Substitutions in an antibody Fv against a cyanobacterial S1 peptidase

The target is Peptidase S1 from Cyanobacteriota, and the chain modelled may be only one domain of it: MHHKVLNQSLILAISVTISGMTTLQVQAQPAPPLFENVTIDRNFSSPLTLRGISGGSVPAQKVAGRTETVNGPCVGFVDTEPDHTLVLKDFFEYLRLQIQSPQDTTIIVRGPGGTWCNDDADGKDPGIGGEWLAGSYDVWVGSFDRDSYYPYILRISKKR

The starting design is an antibody Fv with a heavy chain (HC) and a light chain (LC), each numbered sequentially from its first residue: VH: QVQLQESGPGLVKPSETLSLTCTVSGGSISGRLWTWIRQPPGKGLEWIGYIYDPRFTSYNPSLKSRVTISVDTSKSQFSLKLSSVTAADTAVYYCATDGSSSFWSFDGFSVWGHGTTVTVSS VL: DIQMTQSPSSVSASVGDRVTITCRASQGIENFLAWYQQKPGKAPKLLIYAISSLQSGVPSRFSGSGSGTDFTLTISSLQPEDFATYYCQQDIFFKATFGQGTKVEIK

Predicted starting complex, target first:
């Protein structure tokens, strides 16, 4: 008589060792909060700037569900959970999400209209700009090496 | 309302390890940047490092090889260990924390301890 | 490392004067910029965060401005309790750095 109870126990007991930064571990205490939902409408004070830590042990293509998009390849390593959830109350004729970091990073976005990935193929910081439907978007910021974690800035701007 | 108090020895011999504790009261020890900052006599402020529970740490690159910051949640305390001290490590040591429970929207160090003077002398 | 350079090192001013302190970052820091006041023998006190957001309990004569690499703290009408040392501080990439400080002395 084997139940699928192990899936719940395994989800709660994650331990990660990170070279060059703190060790990310899940203990008896609640996990650190995921990044909050960031809710904006067309009148938001642009740019909106958030910071975070990139990386994880999960290949980017697993959370993207594909190896590339029109905006670029889905590469690097992320956490299972998104680093940000962006809620757009309005359609945006133009919105740009851009990652800036001292280290190389990658971005994955999933939401209304599909999936977008960018790895800064032109040697610039990763970014996704264009038209955005109203709705909820999950954002992952990845590192190129597995279990490597780097600081980054996410800038959300109405300007090209 | 979170309050912070430093404790530890005021005199440390050269080459030994400086060890300080900050006691957190009036709030939870989780969900903030638990920070150490020092100020040598007559000089400016120097960030040593911080820990965001659970276990994100960041250290001043100039001190990184000698610094460890850790948290003891059962005692509502976080600590600083600075190894191989010299006279240059003589300072007032402050513990501090940010004003929000948010890791990503840092709002400055809004809560400080009173500071403790540590002298490194033979 | 991101270096923060304050100017002037000190200023001597009279009660009622407008005082301006500047801070320059060695690279862009977005809005991850705070200002602190420190009086002798006391811990620093947060005045302003996110360039221009006034911390609770701070008088409205204090204001912050700037963008990119250049930032300013202004005291619109200096009061006797405002003579202190002021520090700017950045923390864009989880490596905080302070400016060297500006001492405001009352003439």
């Amino acid at each position: 008589m084997h139940h699928k109870v192990l899936n719940q126990s395994l989800i709660l007991a994650i331990s990660v060792t990170i070279s060059g930064m703190t060790t990310l571990q899940v203990q008896a205490q609640p996990a650190p909060p995921l990044f909050e939902n960031v809710t904006i409408d067309r009148n938001f004070s642009s740019p909106l700037t958030l910071r975070g830590i990139s990386g994880g042990s999960v290949p980017a293509q697993k959370v993207a569900g594909r190896t590339e998009t029109v905006n670029g390849p889905c590469v690097g390593f992320v956490d299972t959970e998104p680093d940000h959830t962006l809620v757009l109350k309005d359609f945006f004729e133009y919105l740009r999400l851009q990652i800036q970091s001292p280290q190389d990073t990658t971005i994955i976005v999933r939401g209304p209209g599909g999936t977008w990935c960018n790895d800064d193929a032109d040697g610039k910081d990763p970014g996704i700009g264009g038209e955005w439907l109203a709705g909820s978007y999950d954002v992952w910021v990845g590192s190129f090496d597995r279990d490597s974690y780097y600081p980054y800035i996410l800038r959300i701007s109405k300007k090209r | 309302q979170v309050q912070l108090q430093e404790s530890g020895p005021g005199l440390v011999k050269p080459s030994e390890t400086l060890s300080l504790t900050c006691t957190v009261s009036g709030g939870s020890i989780s969900g903030r940047l638990w920070t150490w900052i020092r100020q040598p006599p007559g000089k400016g402020l120097e960030w040593i490092g911080y820990i965001y529970d659970p276990r994100f740490t960041s250290y001043n690159p100039s001190l990184k090889s000698r610094v460890t910051i850790s948290v003891d949640t059962s005692k509502s305390q976080f600590s600083l260990k600075l190894s191989s001290v010299t006279a240059a490590d003589t300072a007032v040591y402050y513990c501090a924390t940010d004003g929000s429970s948010s890791f990503w929207s840092f709002d400055g160090f809004s809560v400080w301890g009173h500071g403790t003077t540590v002298t490194v002398s033979s | 490392d991101i270096q923060m350079t304050q100017s002037p090192s000190s200023v001597s001013a009279s009660v009622g004067d407008r005082v301006t302190i500047t801070c320059r970052a060695s690279q862009g820091i977005e809005n991850f910029l705070a200002w602190y006041q420190q009086k002798p023998g006391k811990a620093p006190k947060l005045l302003i965060y996110a360039i221009s957001s006034l911390q609770s309990g701070v008088p409205s004569r204090f204001s912050g401005s700037g963008s990119g690499t250049d930032f300013t703290l202004t005291i619109s009408s200096l009061q006797p309790e405002d003579f202190a040392t002021y520090y700017c501080q950045q923390d864009i990439f989880f490596k905080a750095t302070f400016g060297q400080g500006t001492k405001v002395e009352i003439k």

Nothing here has been measured in a laboratory: the structures are computed, and each effect is called from a structure prediction model's own judgement of the interface.

HC W104G/S105Y changes two neighbours in CDR-H3. The design ranks higher than the starting design and becomes the working design. W104 lies against the target's F35, E36 and R51, and its backbone hydrogen-bonds with the backbone of R51. G104 gives up the side-chain contacts but keeps that backbone bond. S105 has no steady contact, whereas Y105 reaches E36 and L50. The pose shifts: HC Y52 now meets F35, and HC R55 forms a salt bridge with D79 and contacts Y149, while LC E30 loses its packing on T49. A plausible reason for the gain is that the new tyrosine and the shifted pose repay the lost tryptophan, but the two substitutions are not separated.

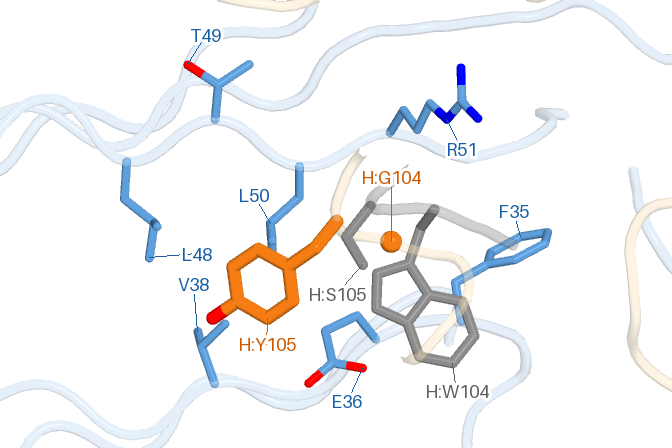
HC W104G/S105Y near target residues F35, E36, L50 and R51, with the old side chains gray, the new ones orange and the target's residues blue. Only one of the repeated predictions is pictured each time, with dashes for its possible hydrogen bonds; the discussion ignores those that don't recur across predictions.

HC S30T/LC N31F pairs a change in CDR-H1 with one in CDR-L1. Predicted affinity decreases, and the working design stays as it was. HC position 30 has no steady target contact as serine or as threonine. LC N31 only grazes T49, while F31 packs against it more fully. Elsewhere, LC F93 loses its contact with S101. That small loss may contribute, but the contacts do not really explain why a design with more packing at T49 scores lower.

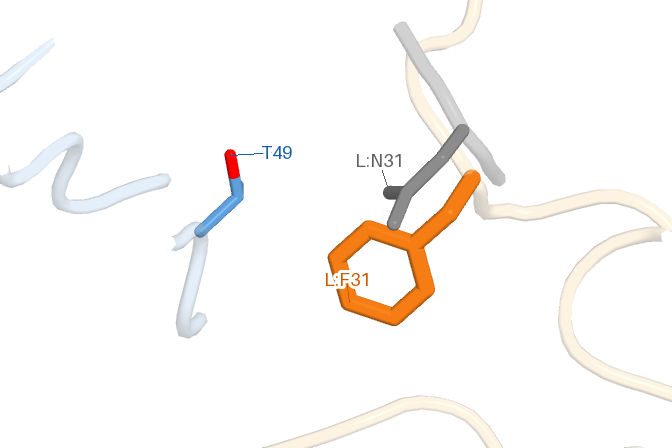
LC N31F beside target residue T49.

HC F103L trims an aromatic side chain in CDR-H3 to a smaller aliphatic one. The design scores level with the working design, which is kept. F103 packs on the target's F35 and I53; L103 keeps F35 but loses I53. The backbone of L103 hydrogen-bonds to R51, and the side chain of HC S102 gains a hydrogen bond to the backbone of F35. Leucine is still hydrophobic, which probably lets it stand in for phenylalanine here.

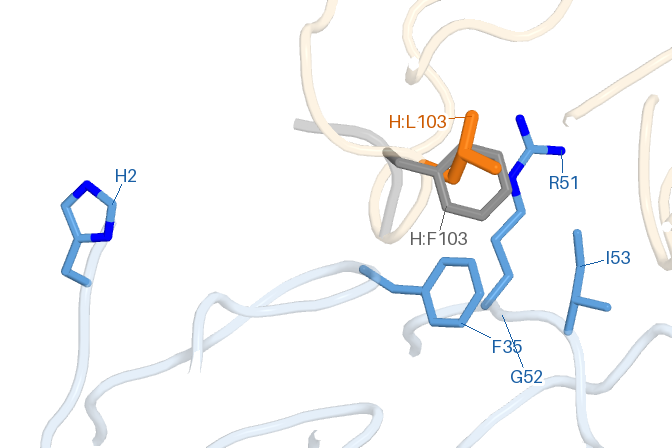
HC F103L near target residues F35, R51 and I53.

LC D91S/F93I alters two positions in CDR-L3. It falls far below the working design, which is retained. D91 forms a salt bridge with the target's R51 and also hydrogen-bonds to it through its backbone. F93 lies among Q100, S101, P102, P151, Y152 and I153. With S91 and I93, the model no longer places the antibody with any confidence, so no new contacts can be read. Serine has no charge to offer R51, which is a likely part of the damage, though the loss of the F93 ring comes with it and the pair cannot be divided.

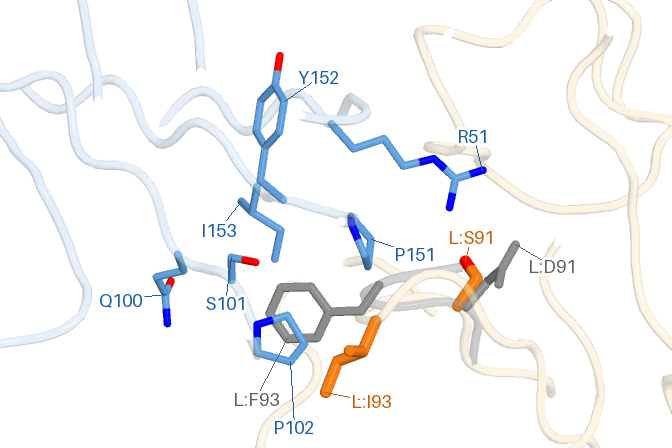
LC D91S/F93I laid onto the earlier design's pose, near target residues R51, P102, P151, Y152 and I153.

LC F32L replaces an aromatic residue in CDR-L1 with leucine. Predicted affinity increases, and this design becomes the working design. F32 packs on the target's T49, R51 and I153, whereas L32 retains only a light touch on I153. In exchange, LC E30 packs on T49 again. The smaller side chain may leave E30 more room beside T49, but the contacts lost at position 32 itself would not have suggested a gain.

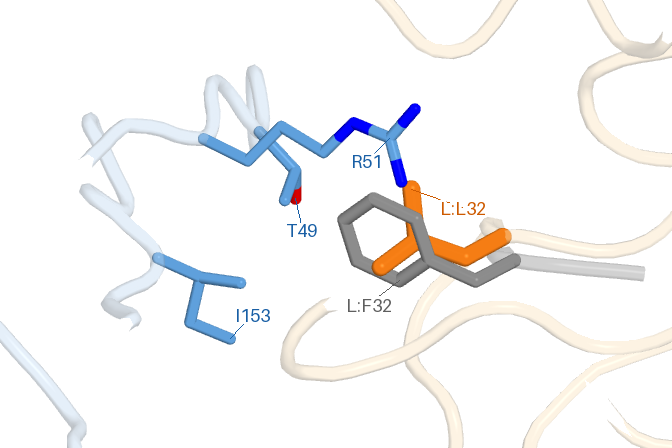
LC F32L near target residues T49, R51 and I153.

LC D91N/F94Y makes two changes in CDR-L3, each conservative in size. Together they are expected to hurt binding badly, and the working design is unchanged. D91 holds its salt bridge and backbone hydrogen bond to R51, and F94 packs on R51, G52, I53 and P151. With N91 and Y94, the predicted pose is too uncertain to interpret. Asparagine is close to aspartate in size but carries no charge, so losing the salt bridge is a reasonable suspect. The added hydroxyl of Y94 could also matter, and this design does not tell them apart.

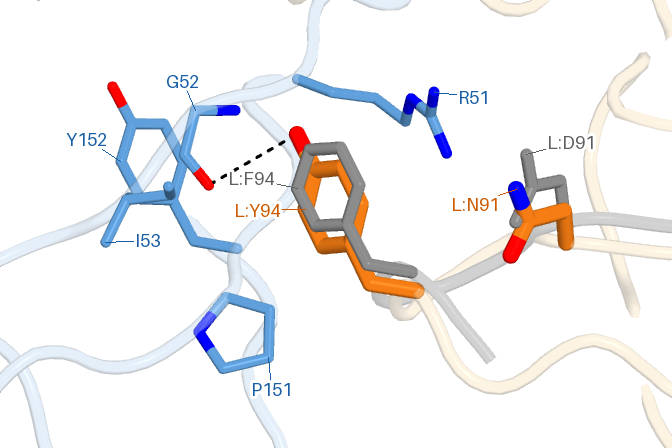
LC D91N/F94Y near target residues R51, G52, I53 and P151.

HC R55K swaps one positively charged residue for another in CDR-H2. The outcome is a tie, and the working design stays in place. Like R55, K55 forms a salt bridge with the target's D79 and packs on Y149. HC Y105 also picks up a contact with V38. Keeping the positive charge probably explains why so little changes.

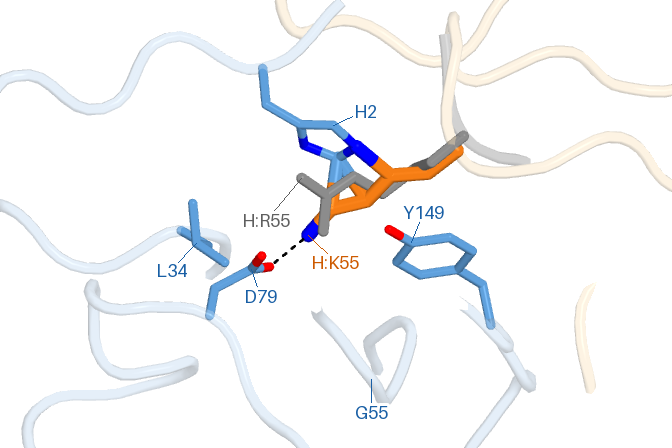
HC R55K near target residues D79 and Y149.

HC F103Q/LC L32A changes CDR-H3 and CDR-L1 at once. The design ranks lower, so the working design carries on. F103 packs on F35 and I53 and hydrogen-bonds to R51 through its backbone; Q103 makes only glancing contact with E36, N37, V38 and L50. L32 brushes I153, and A32 has no steady contact. HC L33 gains packing on L34, but HC F56 loses P151 and HC Y105 loses E36. A polar glutamine is a poor replacement for a ring on a hydrophobic patch, which may be the larger part of the loss, though L32A is not tested alone.

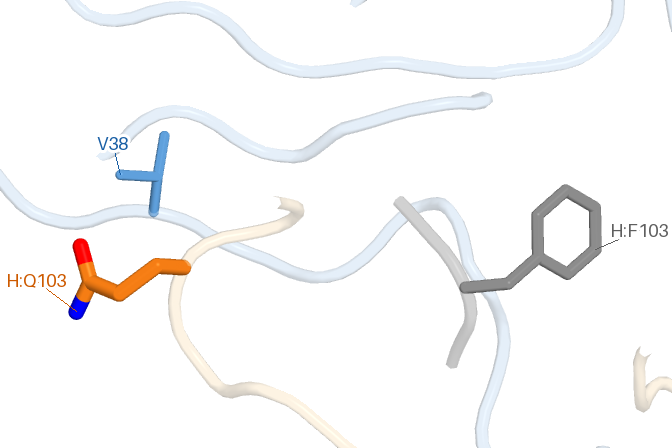
HC F103Q near target residue V38, with the old binder laid onto the new pose.

HC L33V shortens a hydrophobic side chain in CDR-H1. It scores below the working design, which remains the reference. L33 barely reaches the target's R51, and V33 has no steady contact at all. HC R55 gains a hydrogen bond to Y149, while LC E30 loses its packing on T49. Since position 33 touches so little to begin with, the effect is perhaps indirect; the contacts alone do not settle it.

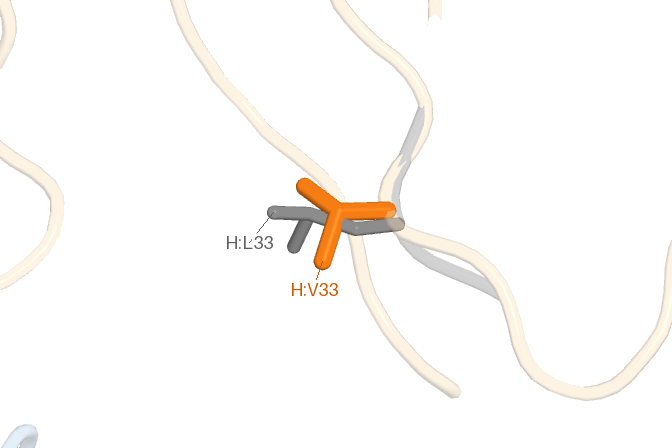
HC L33V, with the old binder laid onto the new pose and no target residue close enough to be drawn.

LC D91A removes the charged group from CDR-L3 and changes nothing else. Predicted affinity drops steeply, and the working design is kept. The salt bridge and backbone hydrogen bond to R51 both disappear, leaving A91 with only slight contact there. The heavy chain suffers too: R55 loses D79 and Y149, and F56 loses P151. Because this is a single substitution, the loss belongs to position 91, and the missing negative charge opposite R51 is the likeliest reason.

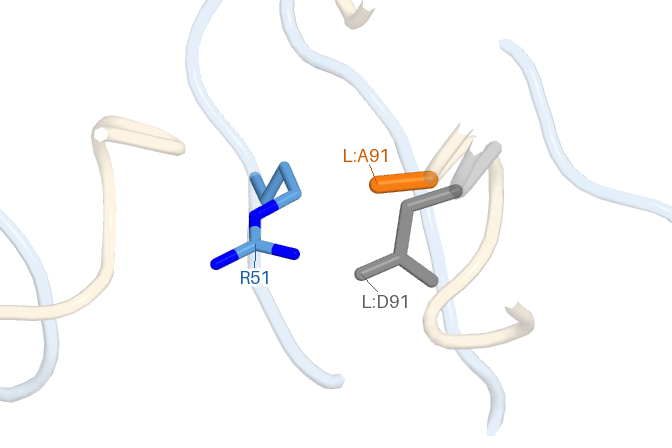
LC D91A near target residue R51.

LC D91G goes further and leaves no side chain at the same CDR-L3 position. This design also ranks far lower, and the working design does not change. Where D91 bonds to R51 through both its side chain and its backbone, the model finds no dependable placement for the glycine version. Glycine, like alanine, cannot supply the negative charge, and its extra flexibility may add to the problem.

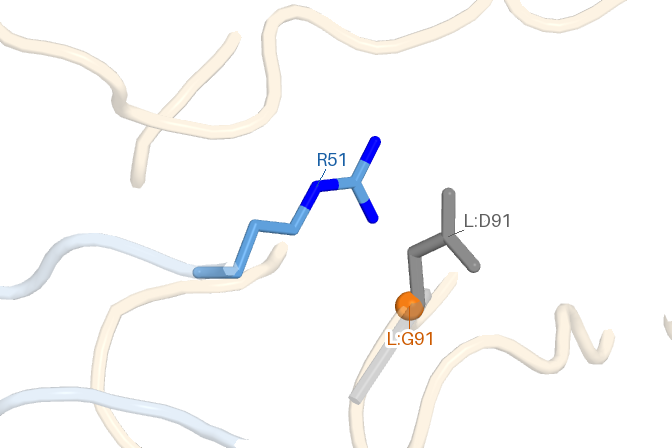
LC D91G laid onto the earlier design's pose, near target residue R51.

LC E30T/F93R combines a change in CDR-L1 with one in CDR-L3. The pair is expected to hurt severely, and the working design stands. E30 forms a salt bridge with the target's R155, and it hydrogen-bonds to T49 and packs on T49 and I153. F93 packs on Q100, S101, P102, P151, Y152 and I153. Neither T30 nor R93 can be placed reliably. Threonine cannot pair with R155, and arginine puts a charge where a hydrophobic ring had been; either could be responsible, or both.

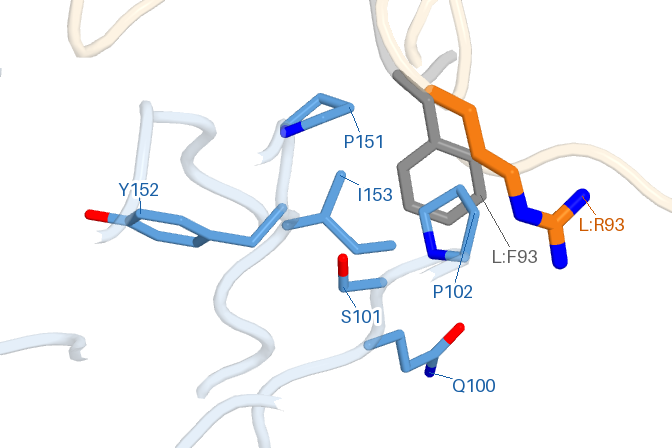
LC F93R laid onto the earlier design's pose, near target residues S101, P102, P151, Y152 and I153.

HC F56I/F103L trims one ring in CDR-H2 and another in CDR-H3. The design falls below the working design, which is retained. F56 packs on I53 and P151, and I56 keeps only I53. L103 keeps F35 and the backbone hydrogen bond to R51 but loses I53. The pose shifts, with HC Y52 losing I53 and LC L32 gaining R51. F103L alone made no clear difference in an earlier background, so suspicion falls on F56I and its smaller hydrophobic surface, without proof.

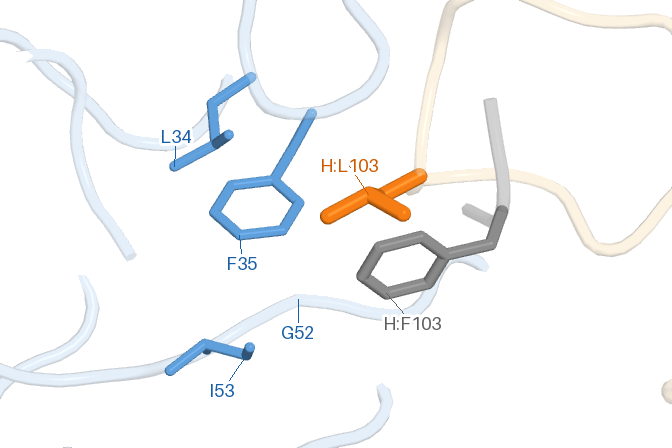
HC F103L near target residues F35, G52 and I53.

HC R32M/S102A touches CDR-H1 and CDR-H3. The design ranks higher and becomes the working design. Position 32 has no steady target contact before or after. S102 gives up a hydrogen bond to E36, and A102 instead packs on I53. HC F103 broadens its packing to G52, D83 and H84, while HC Y105 loses E36. Exchanging a polar side chain for a small nonpolar one beside I53 may help, but R32M comes with it and its share is unknown.

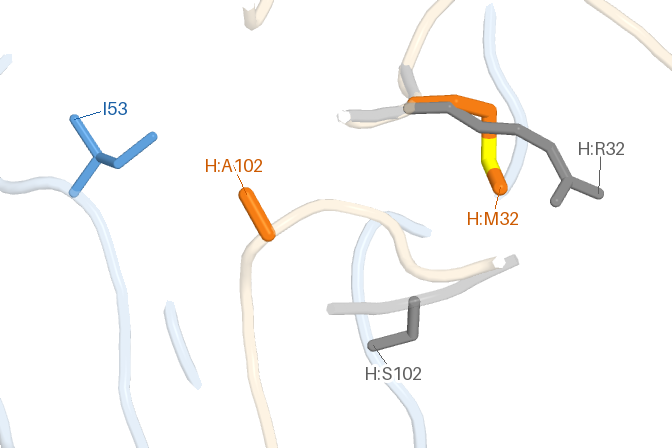
HC R32M/S102A near target residue I53, with the old binder laid onto the new pose.

HC Y52M/LC D91N joins a CDR-H2 change to a CDR-L3 change. Predicted affinity falls far below that of the working design, which is kept. M52 packs on I53 just as Y52 does. D91 has a salt bridge with R51, whereas N91 barely meets it. The pose shifts, and HC Y105 loses V38. The lost charge pairing is the more visible damage, although Y52M is not tested by itself.

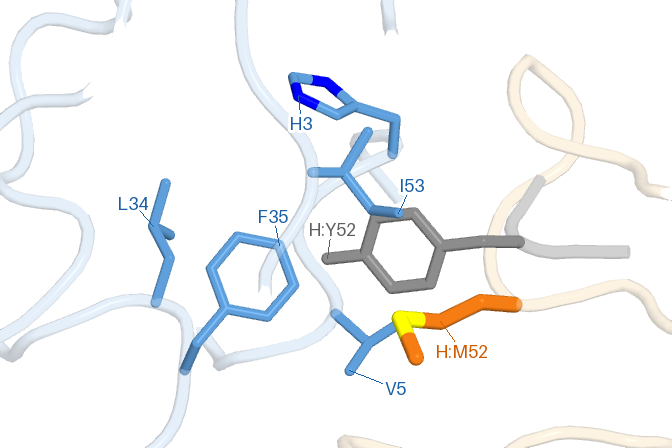
HC Y52M near target residues F35 and I53.

HC R55I puts a hydrophobic residue in place of the charged one in CDR-H2. The design ranks about even with the working design, which stays. The salt bridge with D79 is gone, but I55 still packs on Y149; HC Y105 loses V38. The retained packing may be enough to offset the missing charge, so the bridge to D79 looks dispensable here.

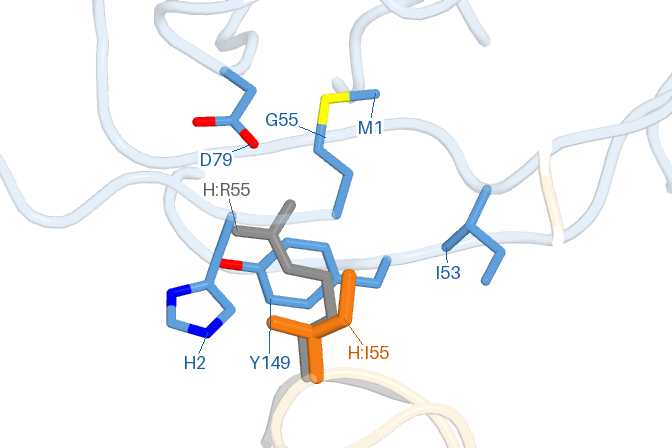
HC R55I near target residues D79 and Y149.

The best design overall is the one that adds HC R32M/S102A to LC F32L and HC W104G/S105Y. It ranks far above the starting design, and its interface is predicted with confidence: VH: QVQLQESGPGLVKPSETLSLTCTVSGGSISGMLWTWIRQPPGKGLEWIGYIYDPRFTSYNPSLKSRVTISVDTSKSQFSLKLSSVTAADTAVYYCATDGSSAFGYFDGFSVWGHGTTVTVSS VL: DIQMTQSPSSVSASVGDRVTITCRASQGIENLLAWYQQKPGKAPKLLIYAISSLQSGVPSRFSGSGSGTDFTLTISSLQPEDFATYYCQQDIFFKATFGQGTKVEIK

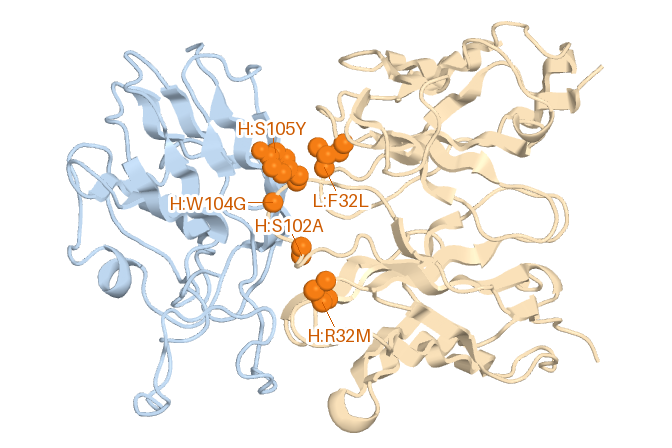
The whole final complex, with the target pale blue, the binder pale orange and the side chains that differ from the start shown as orange spheres.

What the predictions favor against this target is, first, a negative charge facing R51. LC D91 is the clearest case: alanine and glycine each fail badly on their own, and every pair that replaces D91 with serine or asparagine fails badly too. HC D98 also forms a salt bridge with R51 in the final design, but it is never varied.

Second, they favor hydrophobic side chains over I53, P151 and their neighbours. LC F93 and F94 are best left as phenylalanine, and HC F56 probably is too, though each is changed only alongside another residue. HC F103 tolerates leucine in one background, while polar glutamine there belongs to a losing pair. A small nonpolar residue at HC 102 and a tyrosine at HC 105 both sit in improved designs, again with partners that share the credit.

LC E30, which pairs with R155 and meets T49, is worth keeping, though its one replacement is also confounded. HC R55 is freer, since lysine and isoleucine both hold level. Contact counting has limits as well: LC F32L gains while touching less, and HC L33V loses from a position that hardly touches the target. Above all, avoid neutralizing LC D91, and be wary of placing charge or polarity where the light chain's phenylalanines pack.